# Designing a nanobody against acetone carboxylase subunit gamma

Target, bacterial acetone carboxylase subunit gamma: MNIPGEDRTQCDVCSSLSESEYGYSKYGWPDHDVDLPDAAGSLVMVKDLKPLSERKLQLWRCPGCGAWFLYTTDYEYLTNGTEDEQFLTRLSEEEAAEYLNRPEAP

Starting nanobody, numbered sequentially along its chain: QVQLVESGGGLVQAEGSLRLSCLVSGDFFRSNPMGWYRQAPGKQREFVARISRKGGTDYADSVRGRFTISKDNSKKTLYLQMGSLQPEDTAVYYCRLFNYDKYWGQGTQVTVSS

Backbone model:
């Protein structure tokens, strides 16, 4: 019997997502872009921990198996173009509970 | 826990070569990209090269064809082979592991004299 939210090998939505996924875009250099896997687009945001920030911190959930993910973004000004980064990190149930209980920041 | 330690920097003449190493300490087997950045004095940091979890590589246009990023999983070491070095390559070079926590090395100085 599979434990709900922990059986990523059986889920049609999120089984192709690893423990950590990375996306990248660089202003002015579109040939350098690396997208998150398509499966990330099927995840649903449950809580936006920093709704007014340009650096996102969001708790996402797989609608198929209930697995939790942390979606974060960052950016950095570099001499050869601004980098915009996306991180998608699989969370344990305990880790997700900590974010669910966290107050939202402005 | 992860630490990254760069080495291999130094003084080199223009058109010379250098190989930078970045030793990753700890039992780290997560599938995360790694890369190199550099920063010349008084300037913002610059992207140099990245290697993906599956081995795909990407380079800044200014170093494409001259630099090669690679890694050795058995030695837990990321490399940057730098050829045809020019004075404008002078900088502190940093290795990075691309994770939410953003692990960076301390940097190693590369100085290219004309």

Every structure and binding outcome here comes from prediction rather than experiment.

## CDR3 and CDR2 against the target's strands

The first variant makes R96K and N99L in the binder's CDR3. R96 forms a salt bridge with target E85, while N99 only grazes target S20 and F87. The pair is predicted to weaken binding, so the starting design remains the parent sequence. No reliable complex emerges. Lysine keeps the charge but may not reproduce arginine's reach and hydrogen bonding, although leucine could equally be responsible.

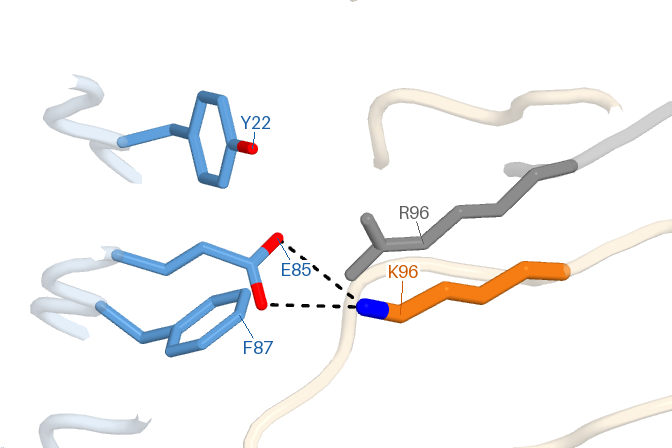
R96K beside target Y22, E85 and F87, with the old side chain in gray, the new one in orange and target residues in blue. Only one of the repeated predictions is pictured each time, with dashes for its possible hydrogen bonds; only those that persist from model to model count as bonds in the text.

N99F and K102E come next, again in CDR3. Unlike the lightly engaged N99, K102 lies against target D74 and forms salt bridges with it and E85. This variant is expected to reduce affinity and is dropped. Its placement is uncertain, but glutamate would plausibly be repelled by those acidic residues. The effect of phenylalanine cannot be separated out.

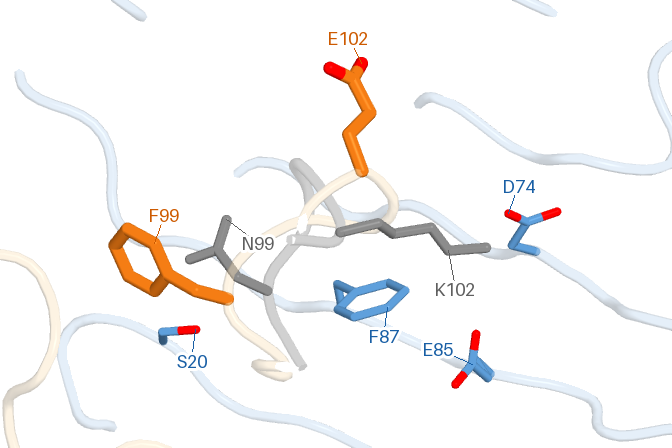
N99F and K102E overlaid on the parent's pose, with target S20, D74, E85 and F87.

R50K in CDR2 is paired with F98I in CDR3. R50 rests on target Y24, and F98 on target Y22. Binding is predicted to weaken, and neither substitution is kept. There is no dependable structure to inspect, though both changes remove a flat group, guanidinium or phenyl, that may fit well against a tyrosine ring.

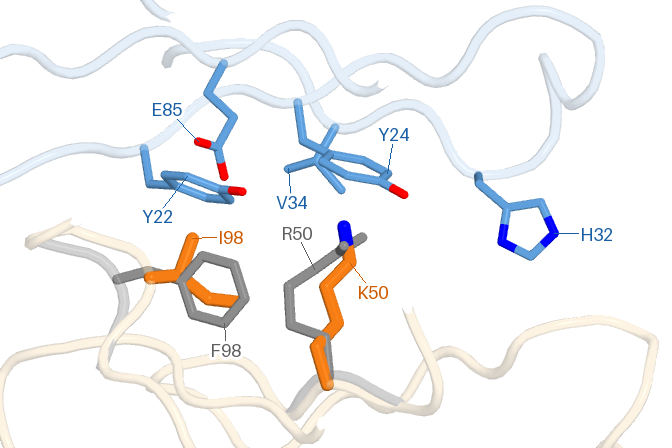
R50K and F98I overlaid on the parent's pose, with target Y22, Y24, H32, V34 and E85.

Y59D and Y100V replace two binder tyrosines. Y59 in CDR2 brushes target H32, and Y100 in CDR3 leans on target L70. Together they are expected to reduce affinity, leaving the parent sequence unchanged. The binder cannot be placed with confidence. A shorter reach at position 100 or the new charge at 59 might explain the loss.

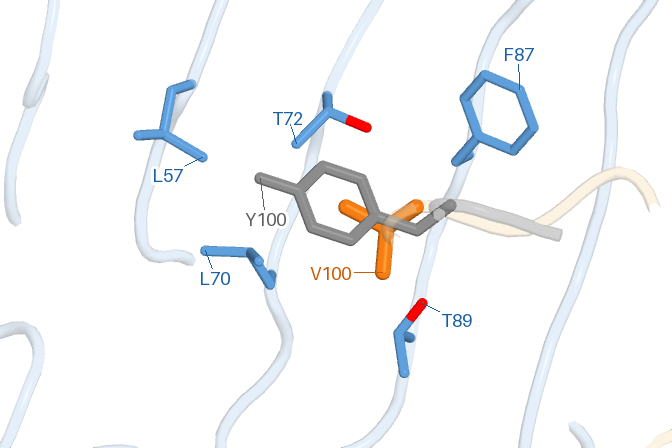
Y100V with target L57, L70, T72, F87 and T89.

N99H alone changes the CDR3 asparagine that skims target S20 and F87. It is predicted to strengthen binding greatly, and this variant becomes the parent sequence. H99 makes only glancing contact with target F87, and binder A60 loses its contact with target W29. The gain belongs to histidine, but these contacts do not explain it.

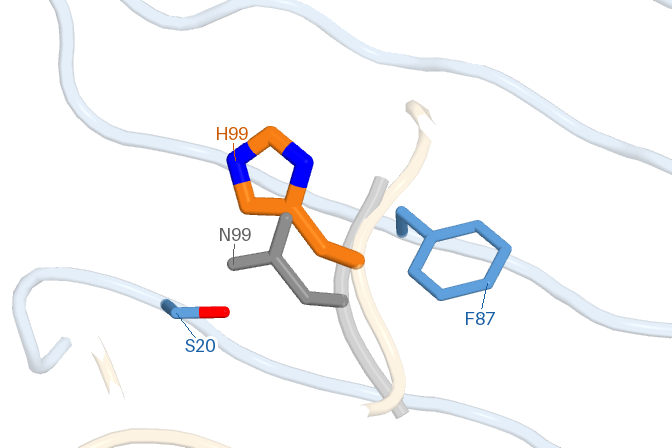
N99H with target S20 and F87.

## CDR1 and its neighbouring loops

S31P in CDR1 and R53M in CDR2 alter residues that lightly touch target S20 and S18, respectively. The variant is expected to reduce affinity sharply and is set aside. P31 still grazes target S20, M53 has no consistent partner, and binder R30 gains a hydrogen bond to the backbone of target R90. Proline may constrain CDR1 unfavourably, or the arginine's charge may matter on this acidic target.

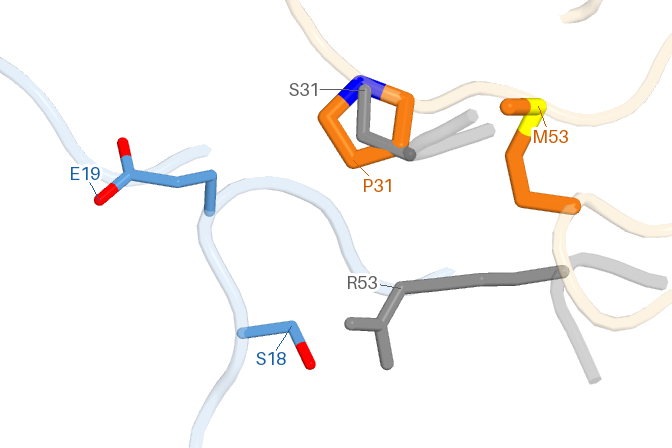
R53M and S31P with target S18 and E19.

N32G in CDR1 arrives with Y100F. N32 hydrogen-bonds to target S20, and Y100 in the current parent sequence lies across target L70, T72, F87 and T89. Binding is predicted to weaken greatly, so both are discarded. The binder shifts: G32 makes no lasting contact, F100 retains only target L70, and binder F98 picks up target F87. Losing the hydrogen bond and loosening CDR1 could drive the shift, though the missing tyrosine hydroxyl may contribute.

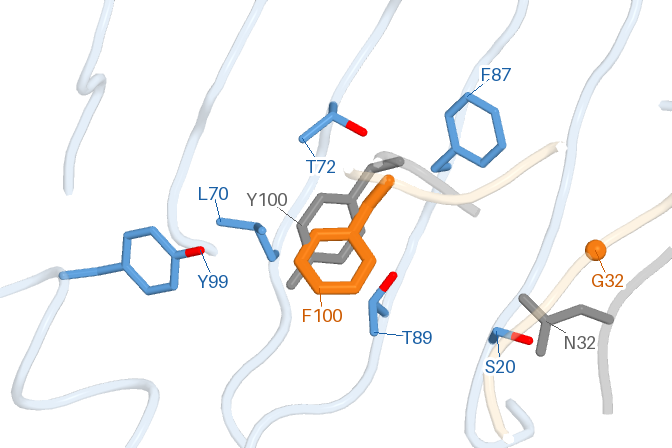
Y100F and N32G with target S20, L70, T72, F87, T89 and Y99.

D58R and K102S change charges in CDR2 and CDR3. D58 sits against target H32 and hydrogen-bonds to it, while K102 pairs with target D74 and E85. The combination is expected to reduce affinity substantially and is not retained. With no trustworthy arrangement to examine, the reasons are tentative: serine cannot form salt bridges, and arginine may be too bulky beside target H32.

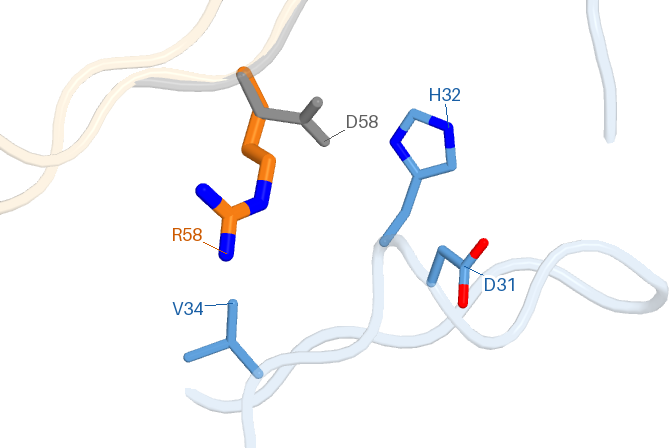
D58R overlaid on the parent's pose, with target D31, H32 and V34.

The next variant combines P33N with Y100T. P33 in CDR1 nestles against target Y22, and Y100 covers the patch around target F87. It is predicted to weaken binding severely, and the parent sequence stands. The complex is poorly defined. Either replacement trades a ring for a small polar side chain, which could cost nonpolar contact.

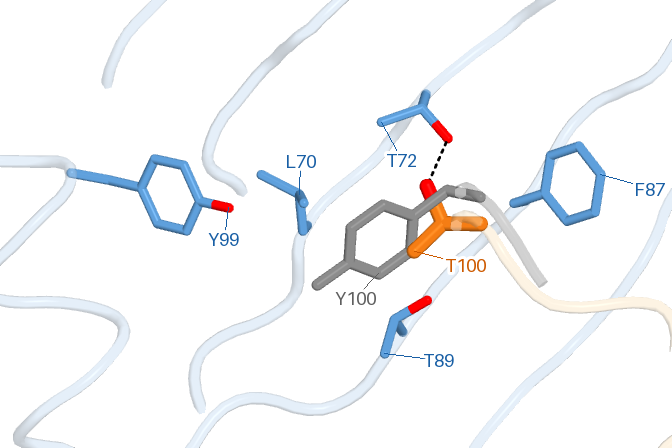
Y100T with target L70, T72, F87, T89 and Y99.

## Around target Y22, H32 and F87

Y59P and F98L alter the binder's light contact with target H32 and its packing against target Y22, respectively. Predicted affinity is essentially unchanged, and the parent sequence is retained. P59 and L98 preserve those contacts. Binder R50 gains a salt bridge with target E83, while binder K102 loses its packing against target D74. In this combination, neither substituted position appears to need an aromatic ring.

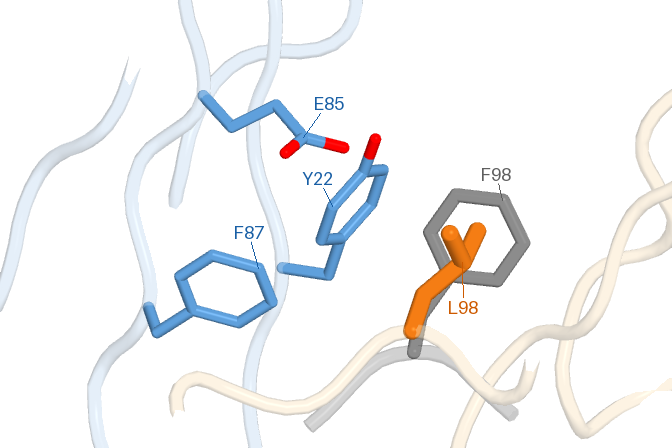
F98L with target Y22, E85 and F87.

Y100P, on its own, replaces the tyrosine spanning target L70, T72, F87 and T89. It is expected to reduce affinity greatly and is not adopted. No convincing binding mode is found. In this parent sequence, CDR3 may be unable to spare the broad ring or to accommodate proline's restricted backbone.

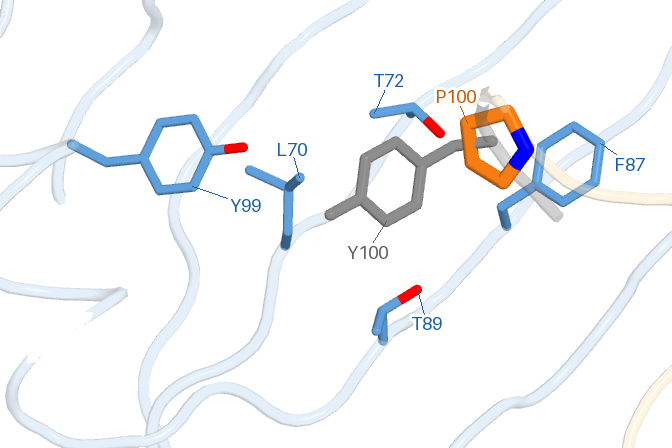
Y100P with target L70, T72, F87, T89 and Y99.

D58N neutralises the aspartate that hydrogen-bonds to target H32, and F98H replaces the ring resting on target Y22. The pair is predicted to strengthen binding, and both join N99H in the parent sequence. N58 still touches target H32, without the hydrogen bond. H98 keeps the packing and hydrogen-bonds to target Y22 and E85.

Elsewhere, binder F47 reaches target H32 and binder R96 gains a salt bridge with target E83, while binder K102 loses its bridge to target E85 and sits near the positive target R55. A ring with polar nitrogens plausibly suits a site offering both tyrosine and glutamate, but N58 may share the credit.

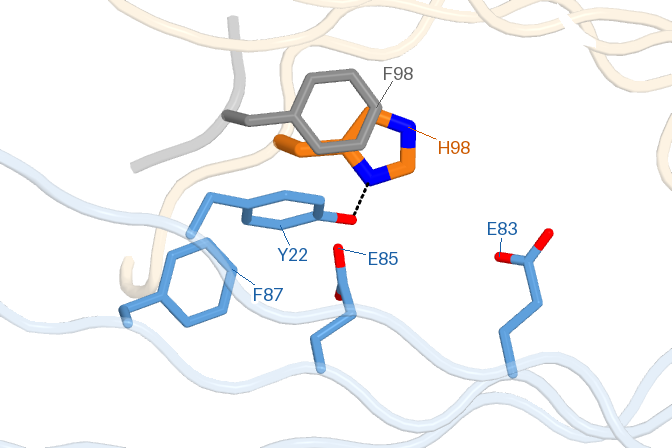
F98H with target Y22, E83, E85 and F87.

R50S is now combined with Y100F. R50 lies on target Y24, and Y100 still spans target L70, T72, F87 and T89. This variant is expected to reduce affinity and goes no further. F100 keeps all those contacts, whereas S50 has no stable partner. That points toward the lost arginine as the cause, without isolating it.

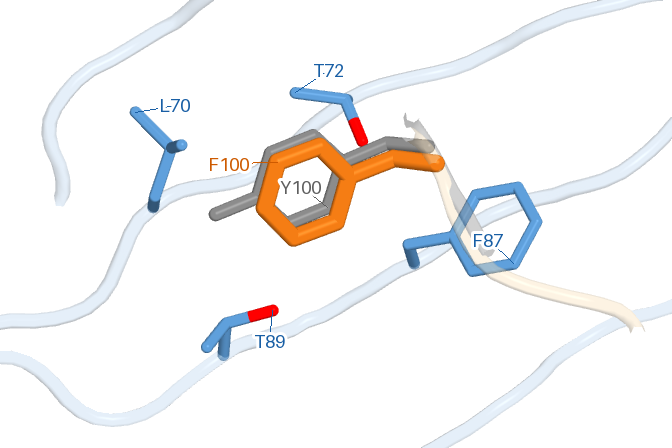
Y100F with target L70, T72, F87 and T89.

## CDR3 beside target D74

Y100P and K102R are made together. Y100 occupies the patch around target F87, and K102 forms a salt bridge with target D74 close to target R55. The variant is expected to enhance affinity and becomes the parent sequence. P100 touches only target F87. R102 remains near the like charge of target R55 but bridges to both D74 and E76. Binder H98 also settles against target E85, and framework W104 against target E76.

Arginine's broad charged group may make up for the smaller contact at position 100. However, the earlier Y100P variant also lacks N58 and H98, so the reversal cannot be assigned to K102R alone. The effect of proline here seems to depend on the surrounding sequence.

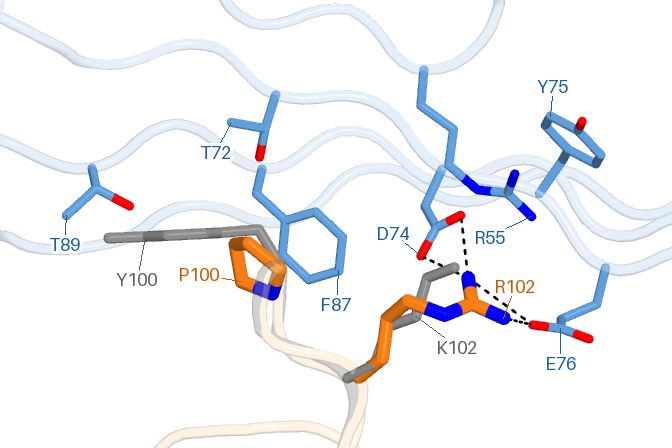
K102R and Y100P with target R55, T72, D74, Y75, E76, F87 and T89.

## CDR2 along target E21, Y24 and H32

R50S and R53I remove two CDR2 arginines. R50 rests on target Y24 and now hydrogen-bonds to the backbone of target H32. R53 hydrogen-bonds to the backbone of target S20 and forms a salt bridge with target E21. The pair is predicted to weaken binding and is rejected. Neither new residue holds a contact, and binder F47 and D61 let go of target H32 and W29, respectively. A new salt bridge from binder R96 to target D74 apparently does not compensate.

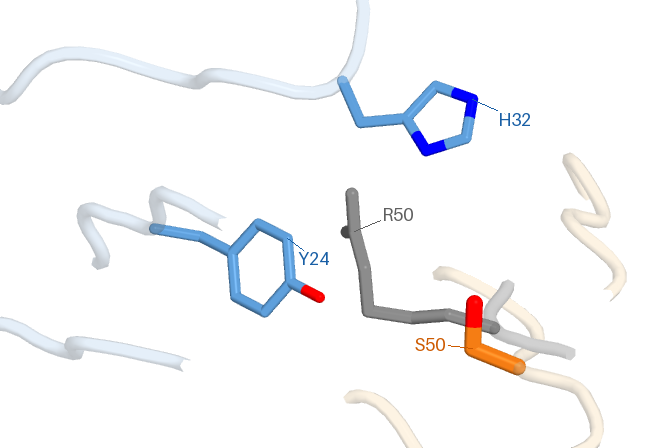
R50S with target Y24 and H32.

Y59H changes the CDR2 tyrosine that just reaches target H32. It is predicted to leave binding about the same, so the parent sequence stays. H59 touches that histidine just as lightly, and binder R53 adds a hydrogen bond to target S20. Position 59 is probably too peripheral for this exchange to matter.

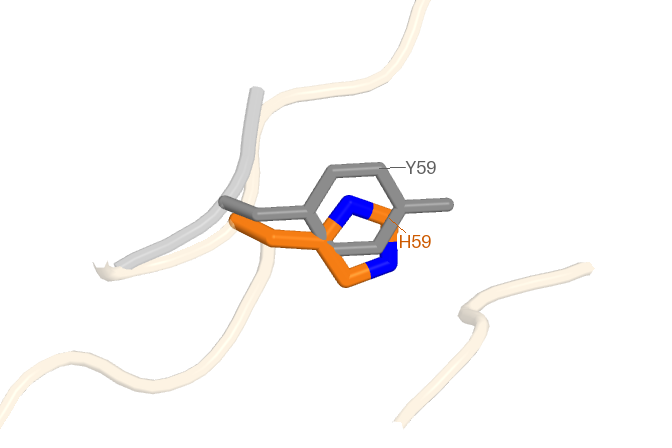
Y59H, with no target residue close enough to be drawn.

## The whole interface

The best design carries D58N, F98H, N99H, Y100P and K102R. It has a confidently modelled interface and is predicted to bind far more strongly than the starting nanobody.

Final sequence: QVQLVESGGGLVQAEGSLRLSCLVSGDFFRSNPMGWYRQAPGKQREFVARISRKGGTNYADSVRGRFTISKDNSKKTLYLQMGSLQPEDTAVYYCRLHHPDRYWGQGTQVTVSS

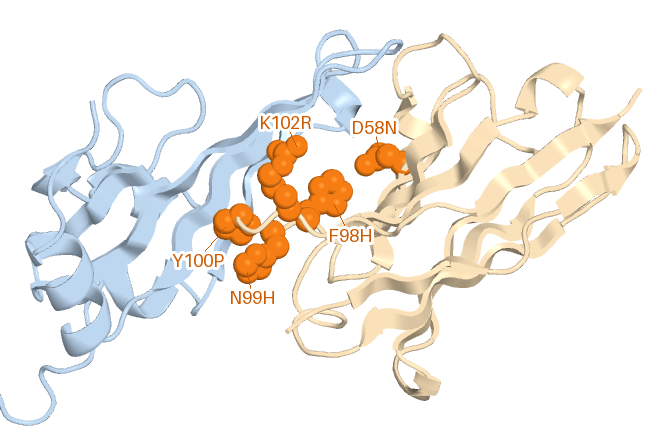
The final complex, with the target in pale blue, the binder in pale orange and side chains that differ from the start as orange spheres.

The predictions favor positive binder side chains facing the target's acidic strands: R96 against E83 and E85, R102 against D74 and E76, and R53 against E21. They also favor histidine at binder position 99, for reasons the contacts leave open, and a hydrogen-bonding ring at 98 beside target Y22 and E85, tested together with N58. Binder P33 and R50 supply packing against target Y22 and Y24. The framework, never varied, contributes as well, with Y37 and Q44 through F47 lining the target loop from Y77 to N80.

Variants that shorten binder R50, make position 53 nonpolar, remove the positive charge at 102 or alter CDR1 all have weaker predicted binding, although each carries a second substitution. Position 59 tolerates histidine, or proline alongside L98. At position 100, the predictions favor keeping tyrosine unless proline comes with the accompanying changes, here N58, H98 and R102.